# Nanobody substitutions against a bacterial ubiquitin-like protein

The target is a bacterial ubiquitin-like domain-containing protein.

Target sequence: MPKINVTIIDATGNKEQEAALPDDAPISRIMEVLLPKMKMPLTGPDNEPLSYKFHHKASGRQLKDSQTLSEAGVKEGDVLRLHPEITAG

Starting nanobody, numbered sequentially along the chain: QVQLQESGGGLVQAGGSLRLSCAASGSIDSGNVMGWYRQAPGKQRELVAVILGSITKYADSVKGRFTISRDNAKNTVYLQMDSLRPEDTAVYYCNADDILYNGPEYWGQGTQVTVSS

This is the structural model for those sequences.
């Protein structure tokens, strides 16, 4: 499977995790496996549902879930920050 | 430690079907890339199909004929092989790899598939 090596930083910036992710699959599908693997919470205070977005450090952009990492311009060794958002549940 | 055990190989006539199974013992979850590789005599091992969660990928030579699937409750990955050709003759290996850095990679011992014309 073609993979790209990235560094994933949690929302606090205190925890870094390197991963090899498929570069030609939608980010939404990557999140389905990545979030449980990293044990990320899926609800916030008061049980609000959370979703996560990638923030691409090199470009300064928040990536869309429908994009692949390749389409978003993510390169080998790039940093992606997991950014939680409260969803309108 | 994870152990991978393939089954379902055998002899089949061209145009036939086989279903390979790979049972994993140990800590394998949906965050592992699981897949099938094959090696014919005198050739290098090549990718056949991989699955990670809902993401699947296939070698061009098998698209439309082979289907990979996974049963997480049974810790088992399957390869449904339809419309088999003599060129599909090989030892088929199950593989499991972690998406996290320095995660372990595991290989099964292989199962022979032989397609007669």

Every structure and binding outcome here comes from computation rather than measurement.

## CDR2, CDR1 and the target helix

Round 1 makes I55->V in the binder's CDR2, where isoleucine rests against target A25 and R29. The predicted interaction loses strength against the parent sequence, meaning the best design so far. The variant cannot be placed reliably on the target. Valine is one carbon shorter and probably fills the space less well.

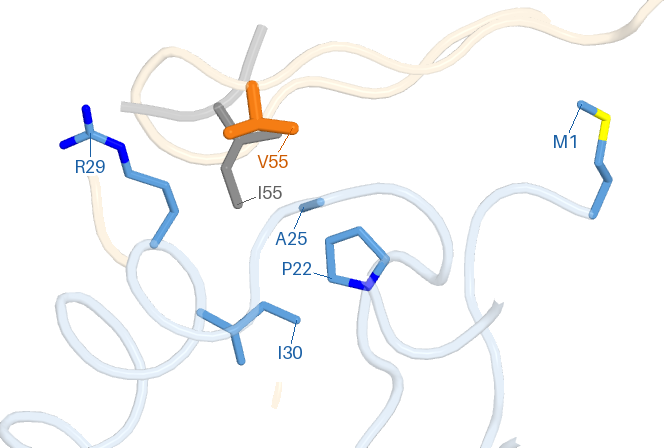
I55->V near target A25 and R29, with the old side chain gray, the new one orange and target residues blue. Here and below, any dashes link polar atoms that lie close in one sampled model; a bond that most other predictions lack is treated as absent in the text.

Round 2 makes S54->T, replacing a serine that hydrogen-bonds to target R29 and E32. Carrying it, the binder is about unchanged in predicted binding, and serine stays. Threonine only grazes those residues, and binder D97 loses its salt bridge to target K3, which suggests that these polar links are not decisive.

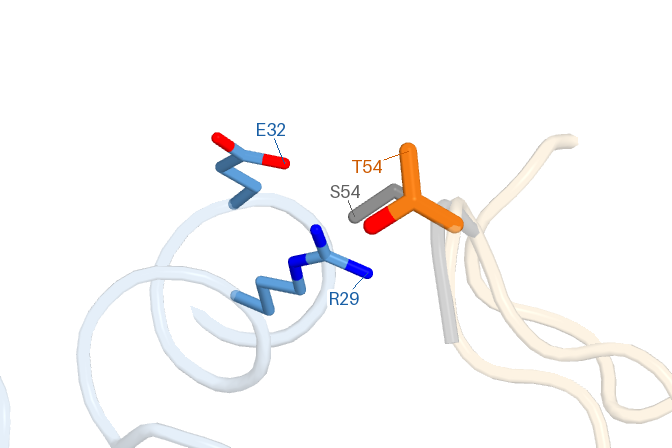
S54->T beside target R29 and E32.

Round 3 makes G31->Q in CDR1, where glycine lightly contacts target V33 and K37. Predicted affinity is reduced, and no dependable binding geometry emerges. A long side chain may crowd the target helix, or the loop may need glycine's flexibility.

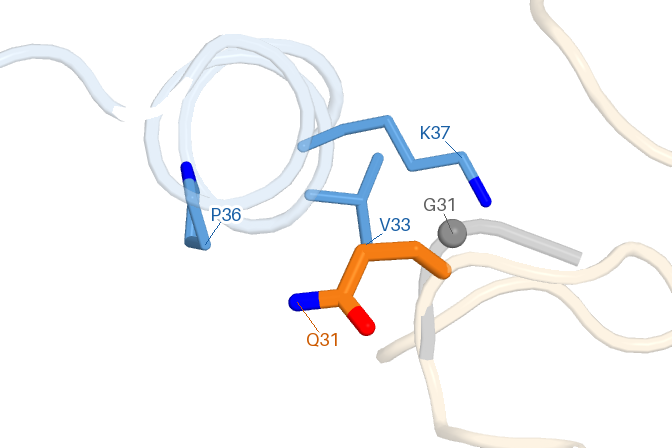
G31->Q beside target V33, P36 and K37.

Round 4 makes G53->Y at a CDR2 glycine that just reaches target V33. With this substitution, the complex is expected to be far less stable. Its arrangement is uncertain, but an aromatic ring plausibly finds no room between loop and helix.

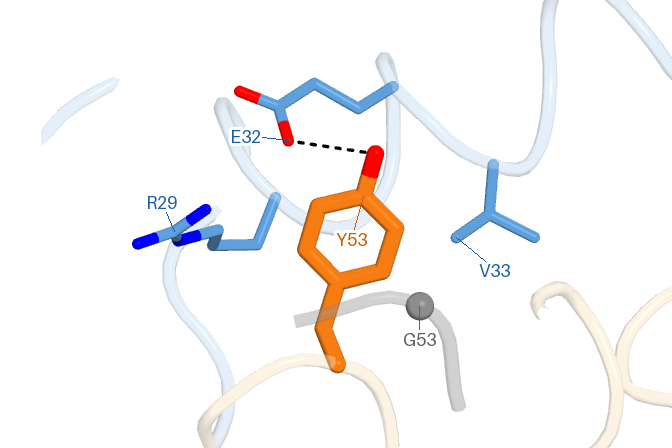
G53->Y beside target R29, E32 and V33.

Round 5 makes S30->D in CDR1, where serine brushes target V33. The variant's computed affinity is higher, and it becomes the parent sequence. Aspartate touches that valine just as lightly, so the contacts do not explain the gain. Longer-range attraction to basic residues on the target helix is one possibility.

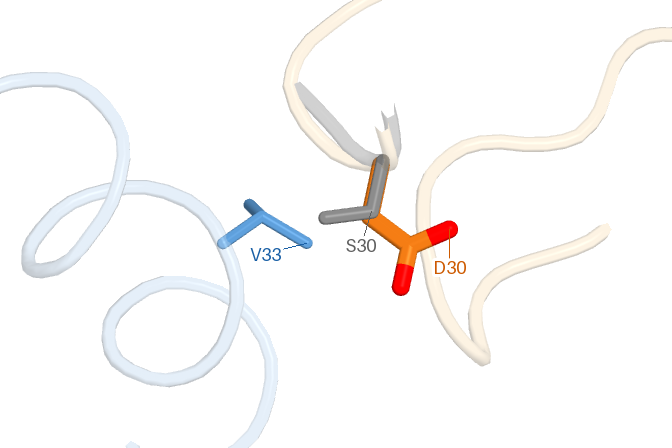
S30->D beside target V33.

Round 6 makes G53->L, again replacing the glycine that skims target V33. The modelled interaction loses much of its strength, and the binder has no trustworthy placement. Since both leucine and tyrosine fare badly, the likely problem is bulk or lost backbone freedom rather than aromaticity.

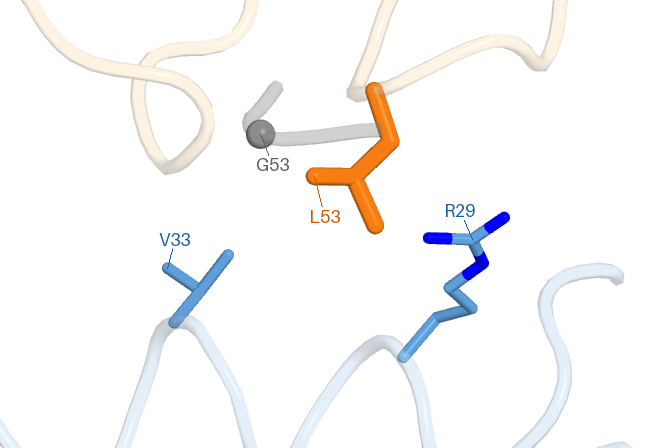
G53->L beside target R29 and V33.

Round 7 makes S54->N. In the current parent sequence, this serine lies against target R29 and hydrogen-bonds to it. Carrying asparagine, the binder is severely impaired in predicted binding, and its contacts cannot be assigned. Threonine is tolerated here, so the site may accept a small hydroxyl side chain but not a longer amide.

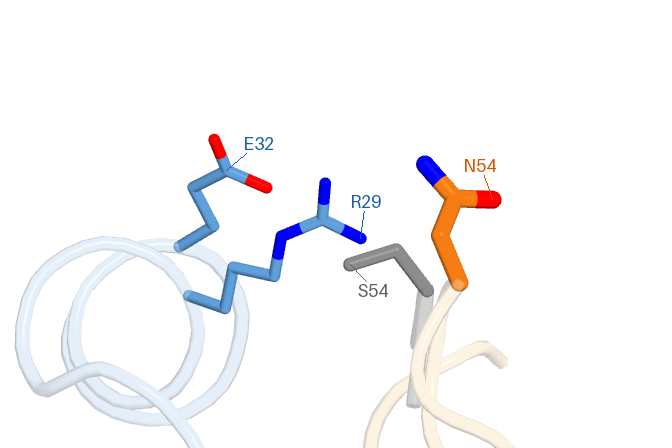
S54->N beside target R29 and E32.

## The hydrophobic patch and the target's N-terminus

Round 8 makes L52->E at a CDR2 leucine nestled against target P22 and V33. Predicted affinity falls sharply, with no well-defined complex. The likely cost is placing a charge, which prefers water, against nonpolar side chains.

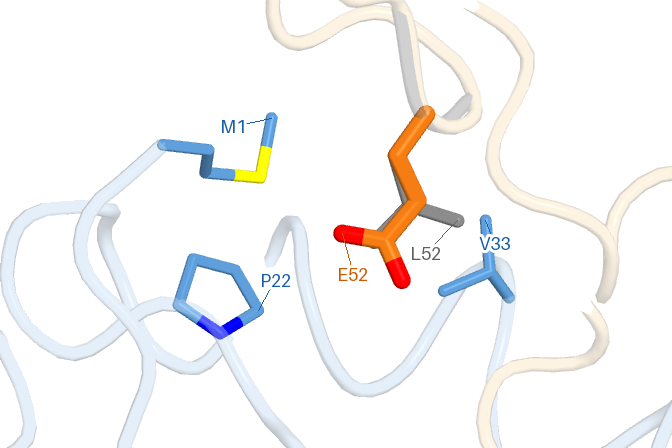
L52->E, overlaid on the parent's pose, with target M1, P22 and V33.

Round 9 makes I99->N in CDR3. The isoleucine contacts target L34, while its backbone hydrogen-bonds to the backbone of target A20. With asparagine, the complex is expected to be much less stable, and its geometry is unresolved. Asparagine could in principle make the same backbone bond, so the loss probably reflects the missing hydrophobic side chain.

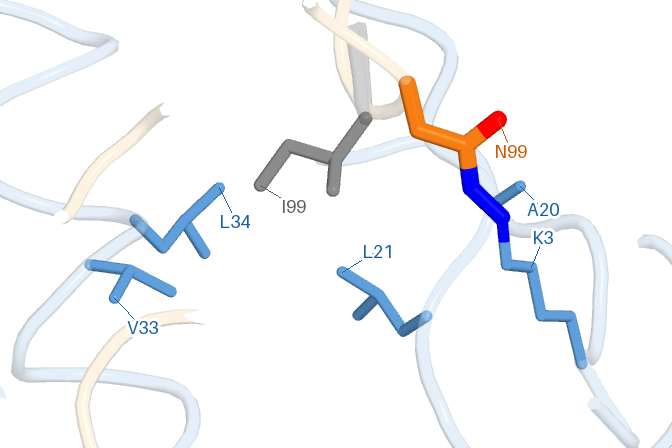
I99->N among target A20, L21, V33 and L34.

Round 10 makes K57->H in CDR2, where lysine lies against target M1 and forms a salt bridge with target D24. Computed affinity is higher, and H57 joins D30 in the parent sequence. Histidine gives up the salt bridge but contacts both M1 and P2 of the target, while binder I55 now also reaches target I30. A compact ring against the N-terminus may be worth more than a flexible charge pair.

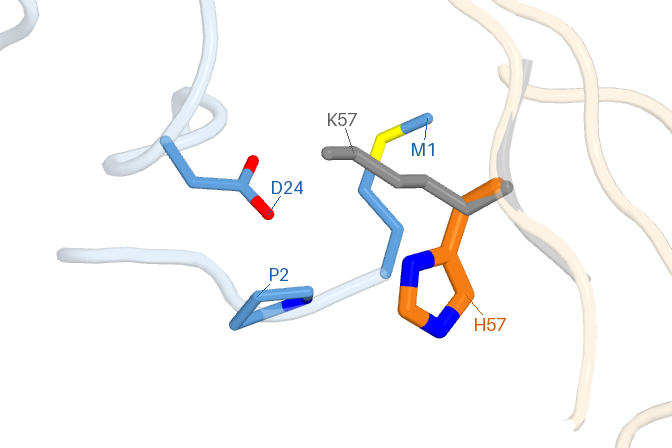
K57->H beside target M1, P2 and D24.

Round 11 makes L52->F at the leucine touching target P22 and V33. The predicted interaction is far weaker than that of the parent sequence, and no credible placement results. Phenylalanine is also hydrophobic, so its larger, flat ring probably has the wrong shape for the site.

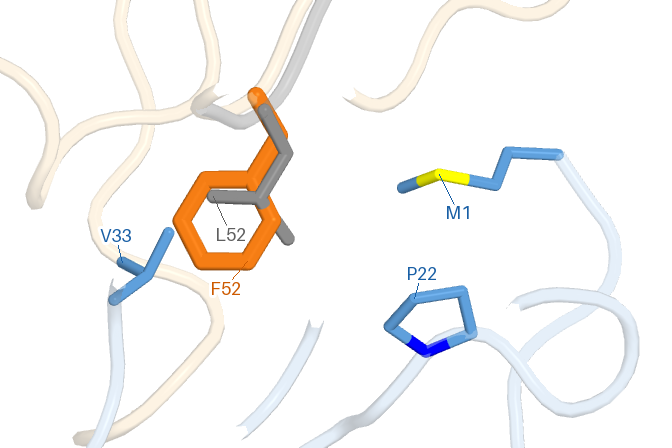
L52->F among target M1, P22 and V33.

Round 12 repeats G53->L, now alongside H57, with the glycine still in marginal contact with target V33. The binder is again greatly impaired in predicted binding and lacks a settled orientation. The change at position 57 apparently does nothing to relax the constraint on this part of the loop.

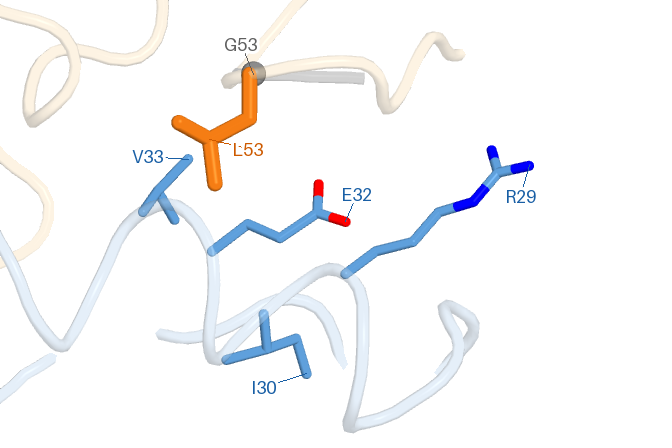
G53->L, overlaid on the parent's pose, with target R29, I30, E32 and V33.

Round 13 revisits I55->V, with the isoleucine now touching target I30 as well as A25 and R29. Predicted affinity is greatly reduced, and the new contacts are uncertain. The penalty exceeds that of round 1, perhaps because a more closely fitted isoleucine leaves more to lose.

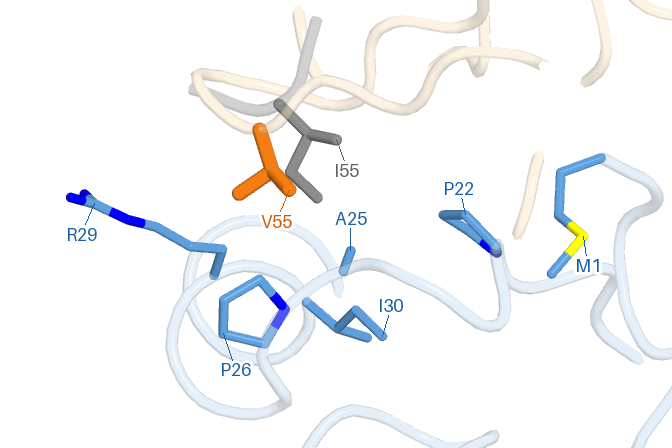
I55->V among target A25, R29 and I30.

Round 14 makes L52->A, replacing the leucine that spans target P22 and V33. The complex is expected to be far less stable, and it cannot be modelled with confidence. Alanine probably leaves a gap. Taken with glutamate and phenylalanine, it suggests a need for both nonpolar character and leucine's size.

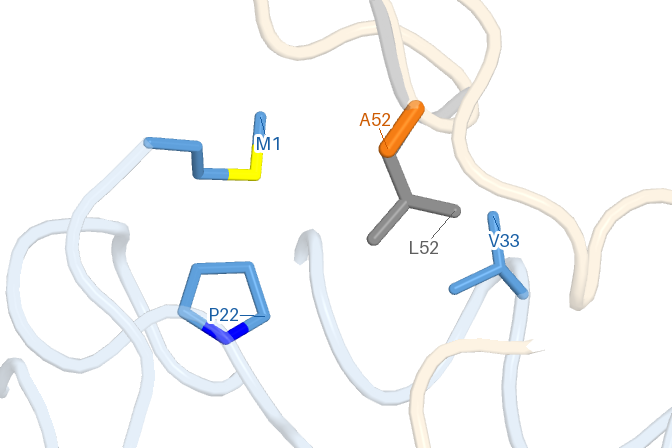
L52->A, overlaid on the parent's pose, with target M1, P22 and V33.

## The target strand and the helix's polar face

Round 15 makes Y101->A in CDR3. The tyrosine leans on target E18, and the two residues share a backbone hydrogen bond. The variant's computed affinity is higher, so A101 enters the parent sequence. Alanine keeps both interactions, and binder D29 gains close contact with target K37. The ring thus appears dispensable, and removing it may let the loops settle more closely.

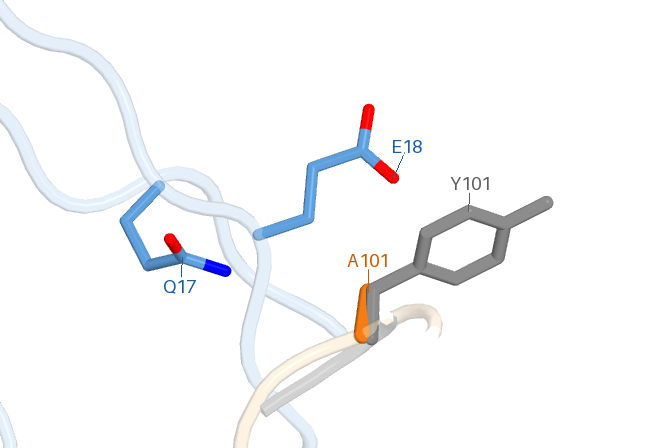
Y101->A beside target Q17 and E18.

Round 16 repeats S54->T, with the serine now only grazing target R29 and E32. The predicted interaction keeps roughly the strength of the parent sequence, and serine is retained. Threonine makes the same faint contacts, consistent with either small hydroxyl residue serving here.

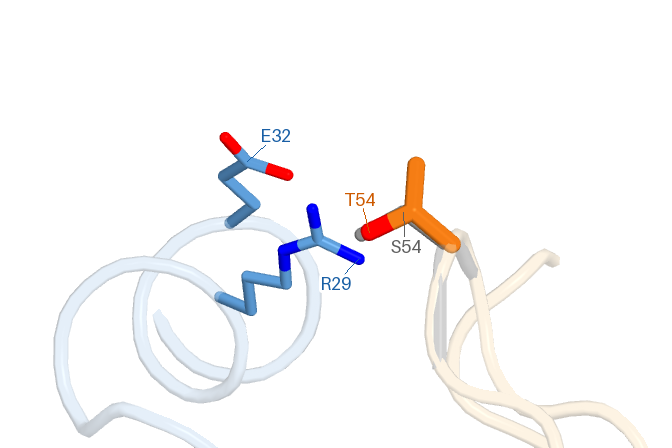
S54->T beside target R29 and E32.

## The whole interface

The best design carries S30->D, K57->H and Y101->A. It is predicted to bind far better than the starting nanobody, and its interface is modelled with confidence.

Final sequence: QVQLQESGGGLVQAGGSLRLSCAASGSIDDGNVMGWYRQAPGKQRELVAVILGSITHYADSVKGRFTISRDNAKNTVYLQMDSLRPEDTAVYYCNADDILANGPEYWGQGTQVTVSS

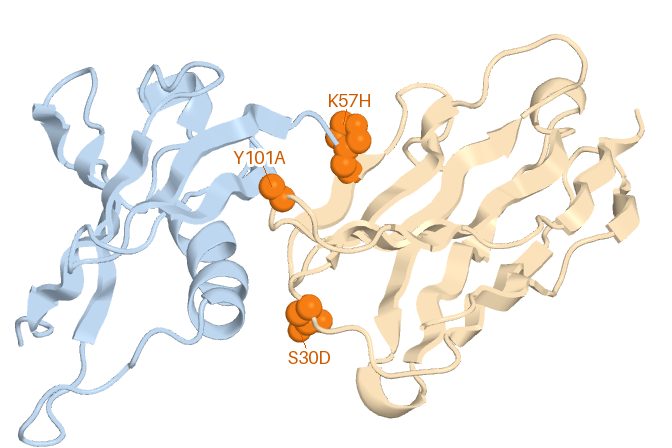
The final complex, with the target pale blue, the binder pale orange and side chains that differ from the start as orange spheres.

The predictions favor a closely fitted, largely nonpolar CDR2. Binder L52 meets target M1, P22 and V33, while binder I55 meets target A25 and R29. Binder V33, V50 and H57 gather around target M1, with histidine preferred to lysine at position 57.

In CDR3, the modelled interface pairs the backbones of binder I99 and A101 with target A20 and E18. Position 99 appears to need a hydrophobic side chain against target L34, whereas alanine suffices at 101. Binder L100 lies against target Q17 and K37, and binder D29 and D98 form salt bridges with that lysine, although no substitution tests these three positions. Aspartate is also favored at binder position 30.

The predictions favor keeping binder G31 and G53, with serine or threonine at 54. They argue against shortening I55, placing asparagine at 54 or 99, and making L52 charged, larger or smaller.